Engineer: The target is a bacterial Radical SAM domain protein, with this sequence: MHFHGPIIRPQTDADSLFIEVTAGCSHNACTFCNFYKDTPFMVAPLSQIEEDLKEAKREWPNAKSIWASGGNPFVLSTEKQIAVWDLMKKYYPDARISTYATISDFKQKSVEDIKKIKAHGLDEIMIGIETGDDDVLSFVNKGYTAQDILDAGKKMDEAGITYRMIYLGGLAGKGKLVESAKKSAQIFNQIHPYYMMLTNVSVLPGTKLYNQMQAGEWTEATEKERIEEIRTLIAELNIPITINSGTSTSSVRFEVTLPQEKEQILSELDKTIDQFDEQTEAALAQWRHSMRAV

The starting design is an 82-residue minibinder: GRKRARLLAILQDGDKVTLILFVFRPGTTFSYIKGVSVDLRNGDQRRVFERIRRAWRRVQRHPDRRLRFTIDYADYEIEISN

A model of the two together, with the target as the first chain:
């Protein structure tokens, strides 16, 4: 098995077969991330992918899910993706195939391109949306806007491809998280992800965000405000969606399906907010500041 | 009764210890982080913390084994596991 850089394994897919398709990230300029900082973007040759699939077939002949690994393998051209998916289906005809994308990856792909990609075996996309707040998207240098999120969502809906999203809490900074969650919900109510992974930012040394915080240009929100952000986001969401909060950066953990469990989760979040004290705030802040990786 | 919790981390500053716990809501998937103080100048608190720390080190030292310990402290039944 060949890997030319570190691998991000989503917790929900930790047992998937991981095959390198790209290494690094094609954007690699977000202010809050240092994961691919020292990994140049590269595309695995089809010969390497086939070698890895042959090895995987000997070791895990009954794998039911494959994750195409890399920062955003969906950036590859339609023709390159089709070749990769066809190759995976050659060795694992019944496996579900998942991969990562950014919103920007959809700017150069038509609905017909995405339909072709789906027809060749890509079953779902995990999209690091992070936020639907334009001020925050610009501040963190994501390279796209809330309108780009809507446009990508429309293309995916028309193509009929299934997708999940990642929400990254805390990005707007102190005093701004609740209003930012409302702006995000307005955008997310117009798209159709079936699943949301709730994550939360930890400001790691070596990121631009860390330097901006040290310079007074951005202020980290309290742990209580981070929970209020989550509460607000869920309260404002009106789409059917499963929401999971359960990563290493999550101070509250749950999995709920909206709308059926909306009132229940809001009640649990309200109880947690109401009992939140200064000792817990200090402890959680210290815990978060001790992190060196996510 | 005592609230079910799982130890996530131990933060120590001299004689002040903070246990970082996930506290579980019965009958739900929900849990939340709570900080719980231990004062090592208090003999009873120090003795309980020493048991917690020994269990924590054993769990950390043996990631390839399924280890589970349960120690009561304050309002919590604390699980220490890998």
């Amino acid at each position: 098995m060949h890997f030319h850089g570190p691998i991000i394994r989503p917790q929900t897919d930790a047992d998937s077969l991981f095959i390198e398709v790209t290494a690094g990230c094609s954007h690699n300029a977000c202010t809050f991330c240092n994961f691919y900082k020292d990994t140049p973007f590269m595309v695995a040759p089809l010969s390497q992918i086939e070698e890895d699939l042959k090895e995987a077939k000997r070791e895990w002949p009954n794998a039911k899910s494959i994750w195409a690994s890399g920062g955003n393998p969906f950036v590859l051209s339609t023709e390159k993706q089709i070749a990769v998916w066809d190759l995976m289906k050659k060795y694992y005809p019944d496996a579900r195939i998942s991969t990562y994308a950014t919103i920007s990856d959809f700017k150069q792909k038509s609905v017909e391109d995405i339909k072709k990609i789906k027809a060749h075996g890509l079953d779902e996309i995990m999209i690091g949306i992070e936020t639907g707040d334009d001020d925050v998207l610009s501040f963190v240098n994501k390279g796209y806007t809330a309108q780009d999120i809507l446009d990508a969502g429309k293309k995916m809906d028309e193509a009929g491809i299934t997708y999940r999203m990642i929400y990254l809490g805390g990005l707007a900074g102190k005093g701004k998280l609740v209003e930012s969650a409302k702006k995000s919900a307005q955008i997310f109510n117009q798209i159709h992800p079936y699943y949301m992974m709730l994550t939360n930012v930890s400001v790691l040394p070596g990121t631009k965000l860390y330097n901006q915080m040290q310079a007074g240009e951005w202020t980290e929100a309290t742990e209580k405000e981070r929970i209020e952000e989550i509460r607000t986001l869920i309260a404002e969401l009106n789409i059917p969606i499963t929401i999971n909060s359960g990563t290493s950066t999550s101070s509250v953990r749950f999995e709920v399906t909206l709308p059926q469990e909306k009132e229940q989760i809001l009640s649990e979040l309200d109880k947690t907010i109401d009992q939140f004290d200064e000792q817990t705030e200090a402890a959680l802040a210290q815990w978060r500041h001790s992190m060196r990786a996510v | 009764g005592r609230k079910r919790a799982r130890l996530l981390a131990i933060l120590q500053d001299g004689d002040k210890v903070t246990l970082i716990l996930f506290v579980f809501r019965p009958g739900t998937t929900f849990s939340y982080i709570k900080g719980v103080s231990v004062d090592l100048r208090n003999g009873d608190q120090r003795r309980v913390f020493e048991r917690i720390r020994r269990a924590w080190r054993r769990v950390q030292r043996h990631p390839d084994r399924r280890l589970r310990f349960t120690i009561d402290y304050a309002d919590y039944e604390i699980e220490i596991s890998n």

How does it sit?

Analyst: All structures and binding effects here are computed predictions, not laboratory measurements. The binder's third strand pairs with the target, the backbones of Ser31 and Ile33 hydrogen-bonding to those of target Arg253 and Ser251. In the preceding loop, binder Phe30 nestles among target Val252, Phe254, Ile265, Glu268 and Leu269. Binder Leu8, Leu11 and Ile20 rest on the target helix carrying Ala283, Gln286 and Trp287.

Engineer: With that as the parent sequence, is binding preserved, improved or reduced following the binder substitution F30D?

Analyst: Greatly reduced, in the prediction. The mutant has no reliable placement, so its contacts are unknown. A short, charged side chain probably suits this largely hydrophobic patch poorly, especially beside target Glu268.

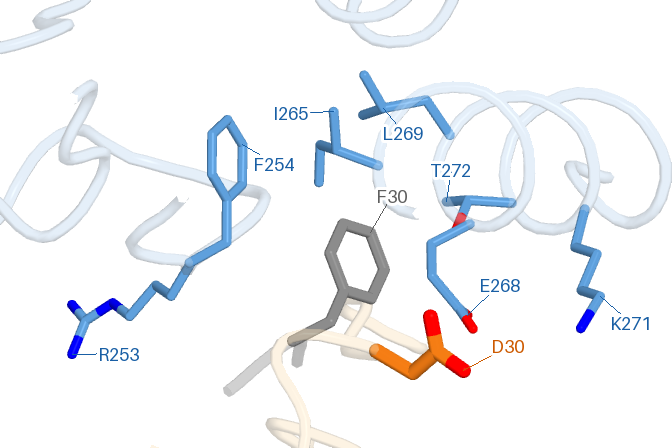
F30D laid onto the parent's pose, with the old side chain gray, the new one orange and target residues, including Phe254, Ile265 and Glu268, blue. These views use one predicted model apiece and draw its polar contacts as dashes; the discussion ignores those that don't recur across predictions.

Engineer: How does F30Y affect recognition of the target?

Analyst: Predicted recognition is essentially the same. Tyrosine keeps the ring's packing and adds a hydrogen bond to target Thr272, to no evident advantage. Phe30 stays.

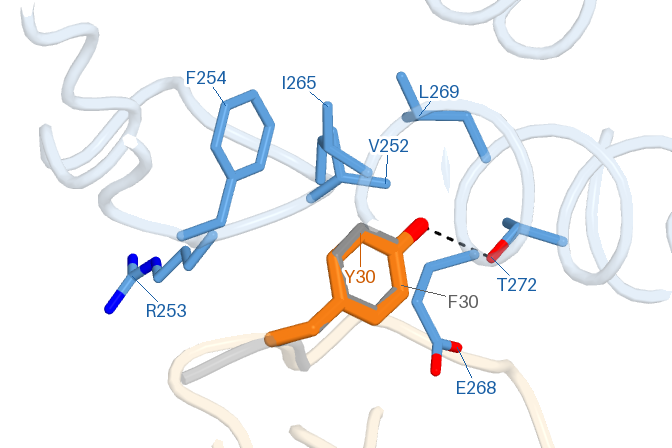
F30Y with target Val252, Phe254, Leu269 and Thr272.

Engineer: True or false: with F30W and Y32S, the mutant binds less well than the parent sequence.

Analyst: True, as modelled, so neither is kept. Trp30 touches the same target residues as phenylalanine. On the third strand, Tyr32 lies against target Thr272, whereas Ser32 only grazes target Ser251 and Val252. Binder Arg25 also stops packing against target Glu268. Lost bulk at 32 may matter, but the two effects are not separated.

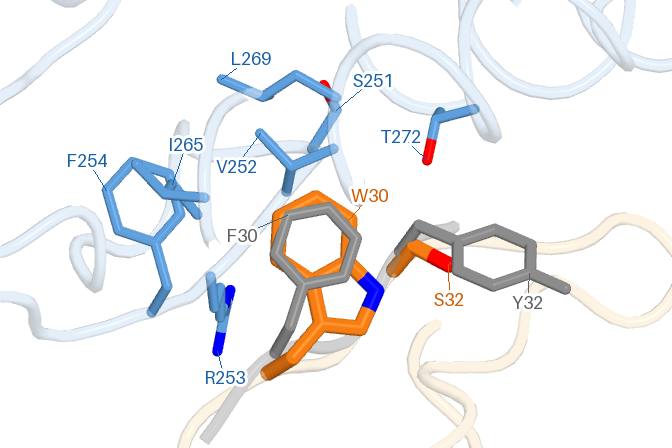
F30W and Y32S with target Ser251, Val252, Phe254 and Thr272.

Engineer: What is the net effect of R25T?

Analyst: No net effect on binding is predicted. In the binder's loop, Arg25 forms a salt bridge with target Glu268 and a hydrogen bond with Thr272. Threonine instead touches and hydrogen-bonds to Glu268, suggesting that the salt bridge is dispensable. The parent sequence stands.

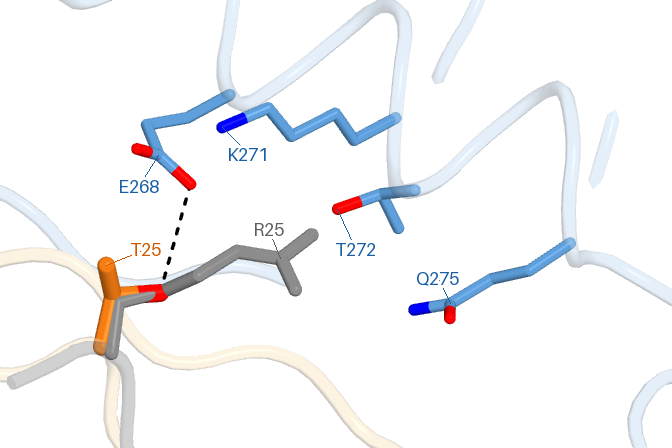
R25T with target Glu268, Lys271 and Thr272.

Engineer: Can S31D be regarded as beneficial for engaging the target?

Analyst: No, it is predicted to be detrimental, and is dropped. Both residues make the same backbone hydrogen bond with target Arg253, so the contacts do not explain the loss.

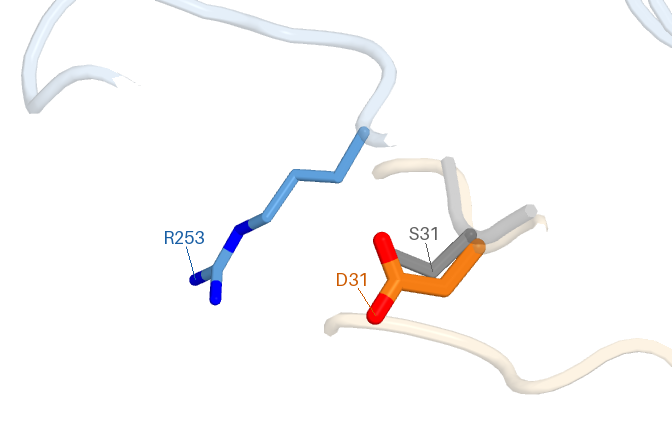
S31D with target Arg253.

Engineer: Does Y32L weaken binding?

Analyst: Yes, it is expected to, so Tyr32 stays. Leucine still meets target Thr272. Perhaps a broad aromatic ring covers that helix surface better than a branched side chain.

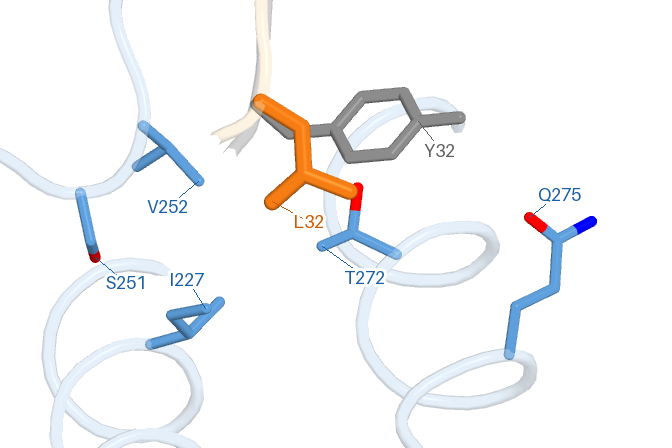
Y32L with target Val252, Thr272 and Gln275.

Engineer: Is binding preserved, improved or reduced following F22N?

Analyst: Improved, by the prediction, and this mutant becomes the parent sequence. On the binder's second strand, Phe22 leans on target Arg253, while asparagine hardly reaches it. A small polar group may be easier to accommodate beside that charge, though the contacts alone give no clear reason.

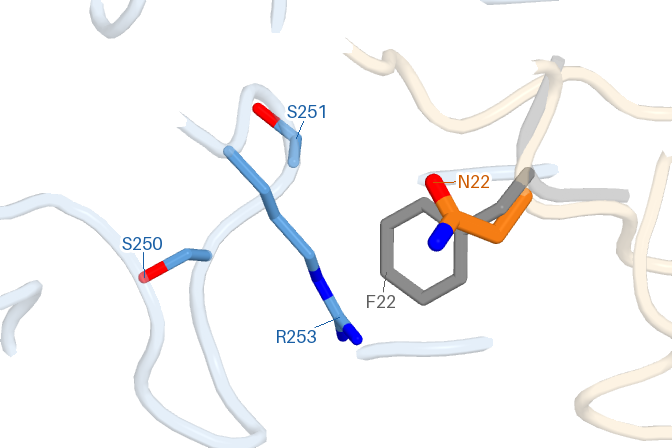
F22N with target Ser250, Ser251 and Arg253.

Engineer: I wonder what I33P does to recognition.

Analyst: Predicted recognition improves, and Pro33 joins Asn22 in the parent sequence. Proline lacks an amide hydrogen, and the backbone bond to target Ser251 disappears. Its ring still touches target Ser251 and Leu284, exchanging Trp287 for Val252 and Thr280. Binder Ala9 now reaches target Trp287, and binder Leu11 reaches target Ala283. That rearranged packing may outweigh the lost bond.

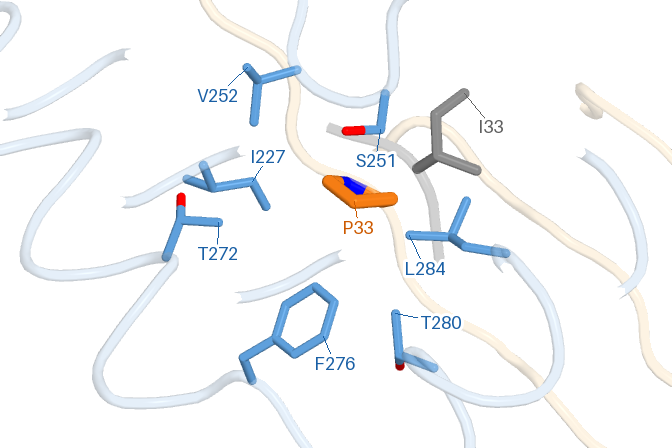
I33P with target Ser251, Val252, Thr280 and Leu284.

Engineer: True or false: with F30W and G35H, the mutant no longer binds as well as the parent sequence.

Analyst: True, it is predicted to bind far less well, and both are dropped. Trp30 loses the packing against target Val252 and Leu269. On the third strand, Gly35's backbone hydrogen bond to target Thr280 gives way to histidine lying against target Gln279 and Ala283. Binder Ile20 and Pro33 lose helix contacts too. Added bulk may disturb the fit, but neither substitution can be blamed alone.

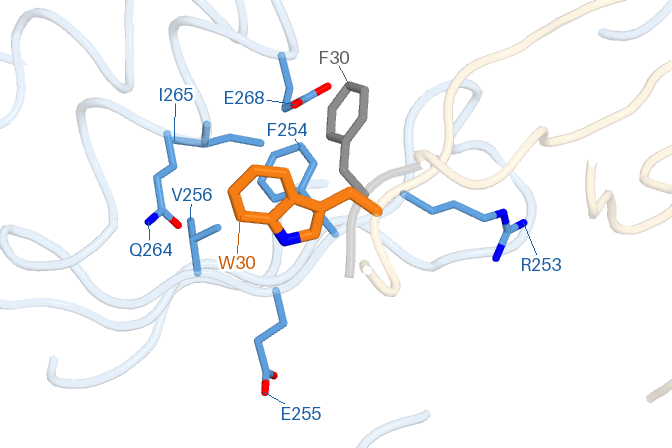
F30W with target Phe254, Ile265 and Glu268.

Engineer: What is the net effect of Y32F with P33L?

Analyst: Essentially none on computed binding, so the parent sequence stands. Phe32 keeps target Thr272 but lets go of Gln275. Leu33 restores the backbone bond to target Ser251 and reaches Trp287, while the binder's first strand loses packing against target Ala283 and Trp287. These changes may offset each other.

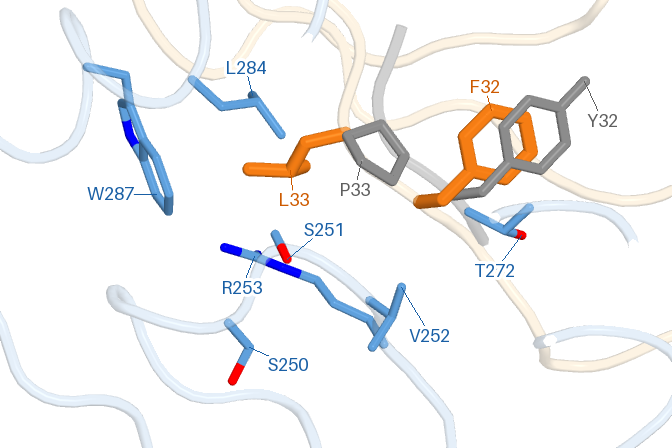
Y32F and P33L with target Ser251, Thr272, Leu284 and Trp287.

Engineer: Can T18K with P33A be regarded as beneficial?

Analyst: No, the pair is predicted to be inconsequential, and is not kept. On the second strand, Thr18 only brushes the target helix, whereas lysine lies against its Ala283 and hydrogen-bonds to its Gln286. Ala33 regains the backbone bond to target Ser251 but gives up Val252 and Thr280. Gains and losses again seem to balance.

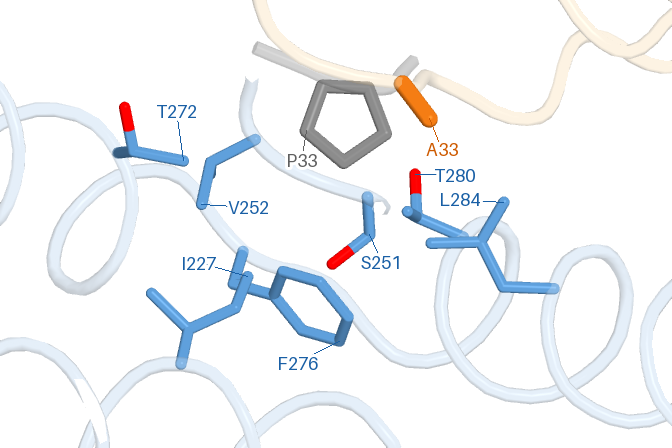
P33A with target Ser251, Val252, Thr280 and Leu284.

Engineer: Does R25N with S31V weaken binding?

Analyst: Yes, as modelled, so both are dropped. Asn25 replaces the salt bridge and packing at target Glu268 with a hydrogen bond. Val31 keeps the backbone bond to target Arg253 and adds packing there, while binder Ala9 and Pro33 lose helix contacts. Since R25T tolerates losing the salt bridge, that alone is an unlikely explanation.

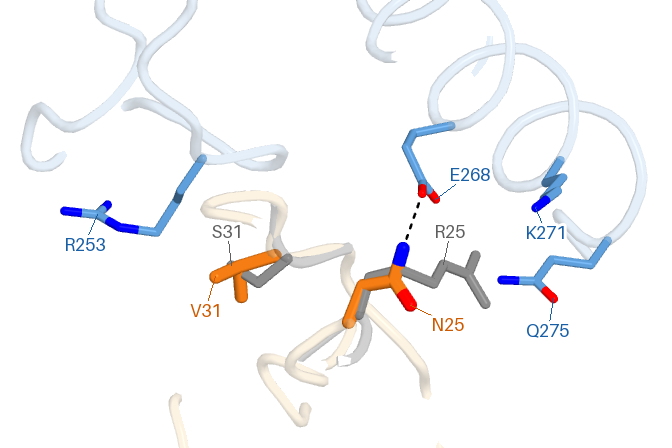
R25N and S31V with target Arg253, Glu268 and Lys271.

Engineer: Is binding preserved, improved or reduced following F30H and G35S?

Analyst: Predicted binding is improved, and both enter the parent sequence. His30 covers less of the hydrophobic patch, but still touches target Phe254 and Glu268, and hydrogen-bonds to Glu268 and the Glu255 backbone. Ser35 retains glycine's bond to target Thr280, adds bonds to that residue's side chain and backbone, and touches Gln279. These polar contacts may more than repay losses elsewhere, including binder Arg25's salt bridge, though the credit cannot be divided.

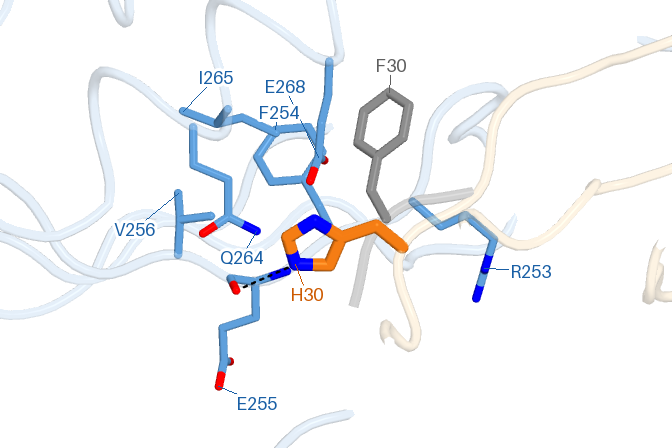
F30H with target Phe254, Glu255 and Glu268.

Engineer: What does K34Q do to recognition?

Analyst: It looks essentially unchanged in the prediction, so Lys34 stays. This third-strand lysine forms a salt bridge with target Asp277, which glutamine scarcely contacts. The bridge apparently contributes little.

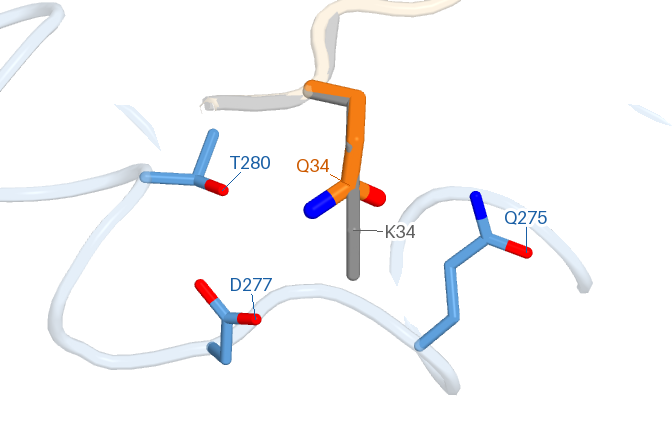
K34Q with target Gln275, Asp277 and Thr280.

Engineer: Which design is best overall?

Analyst: The one carrying F22N, F30H, I33P and G35S, which has a confidently modelled interface and is predicted to bind far better than the start: GRKRARLLAILQDGDKVTLILNVFRPGTTHSYPKSVSVDLRNGDQRRVFERIRRAWRRVQRHPDRRLRFTIDYADYEIEISN

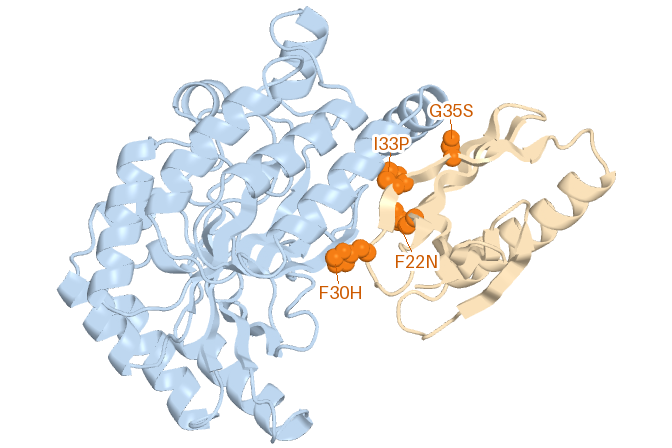
The final complex, with the target pale blue, the binder pale orange and the side chains changed by F22N, F30H, I33P and G35S as orange spheres.

Engineer: What does this target want from a binder?

Analyst: The predictions favor an interface built on binder positions 30 to 35, with Ser31 paired to the backbone of target Arg253. Nonpolar side chains at binder positions 8, 9, 11 and 20 accompany it, covering the target helix around Ala283 and Trp287.

They favor a ring at 30 against target Phe254, and an aromatic side chain at 32 against target Thr272. Histidine at 30 together with a small hydrogen-bonding serine at 35, beside target Thr280, fares best. Asparagine is preferred to phenylalanine at 22, and proline to isoleucine at 33, although leucine and alanine match proline within paired substitutions. The salt bridges from 25 and 34 appear optional.

The predictions disfavor aspartate at 30 or 31 and leucine at 32, along with the combinations F30W with Y32S, R25N with S31V, and especially the bulky F30W with G35H.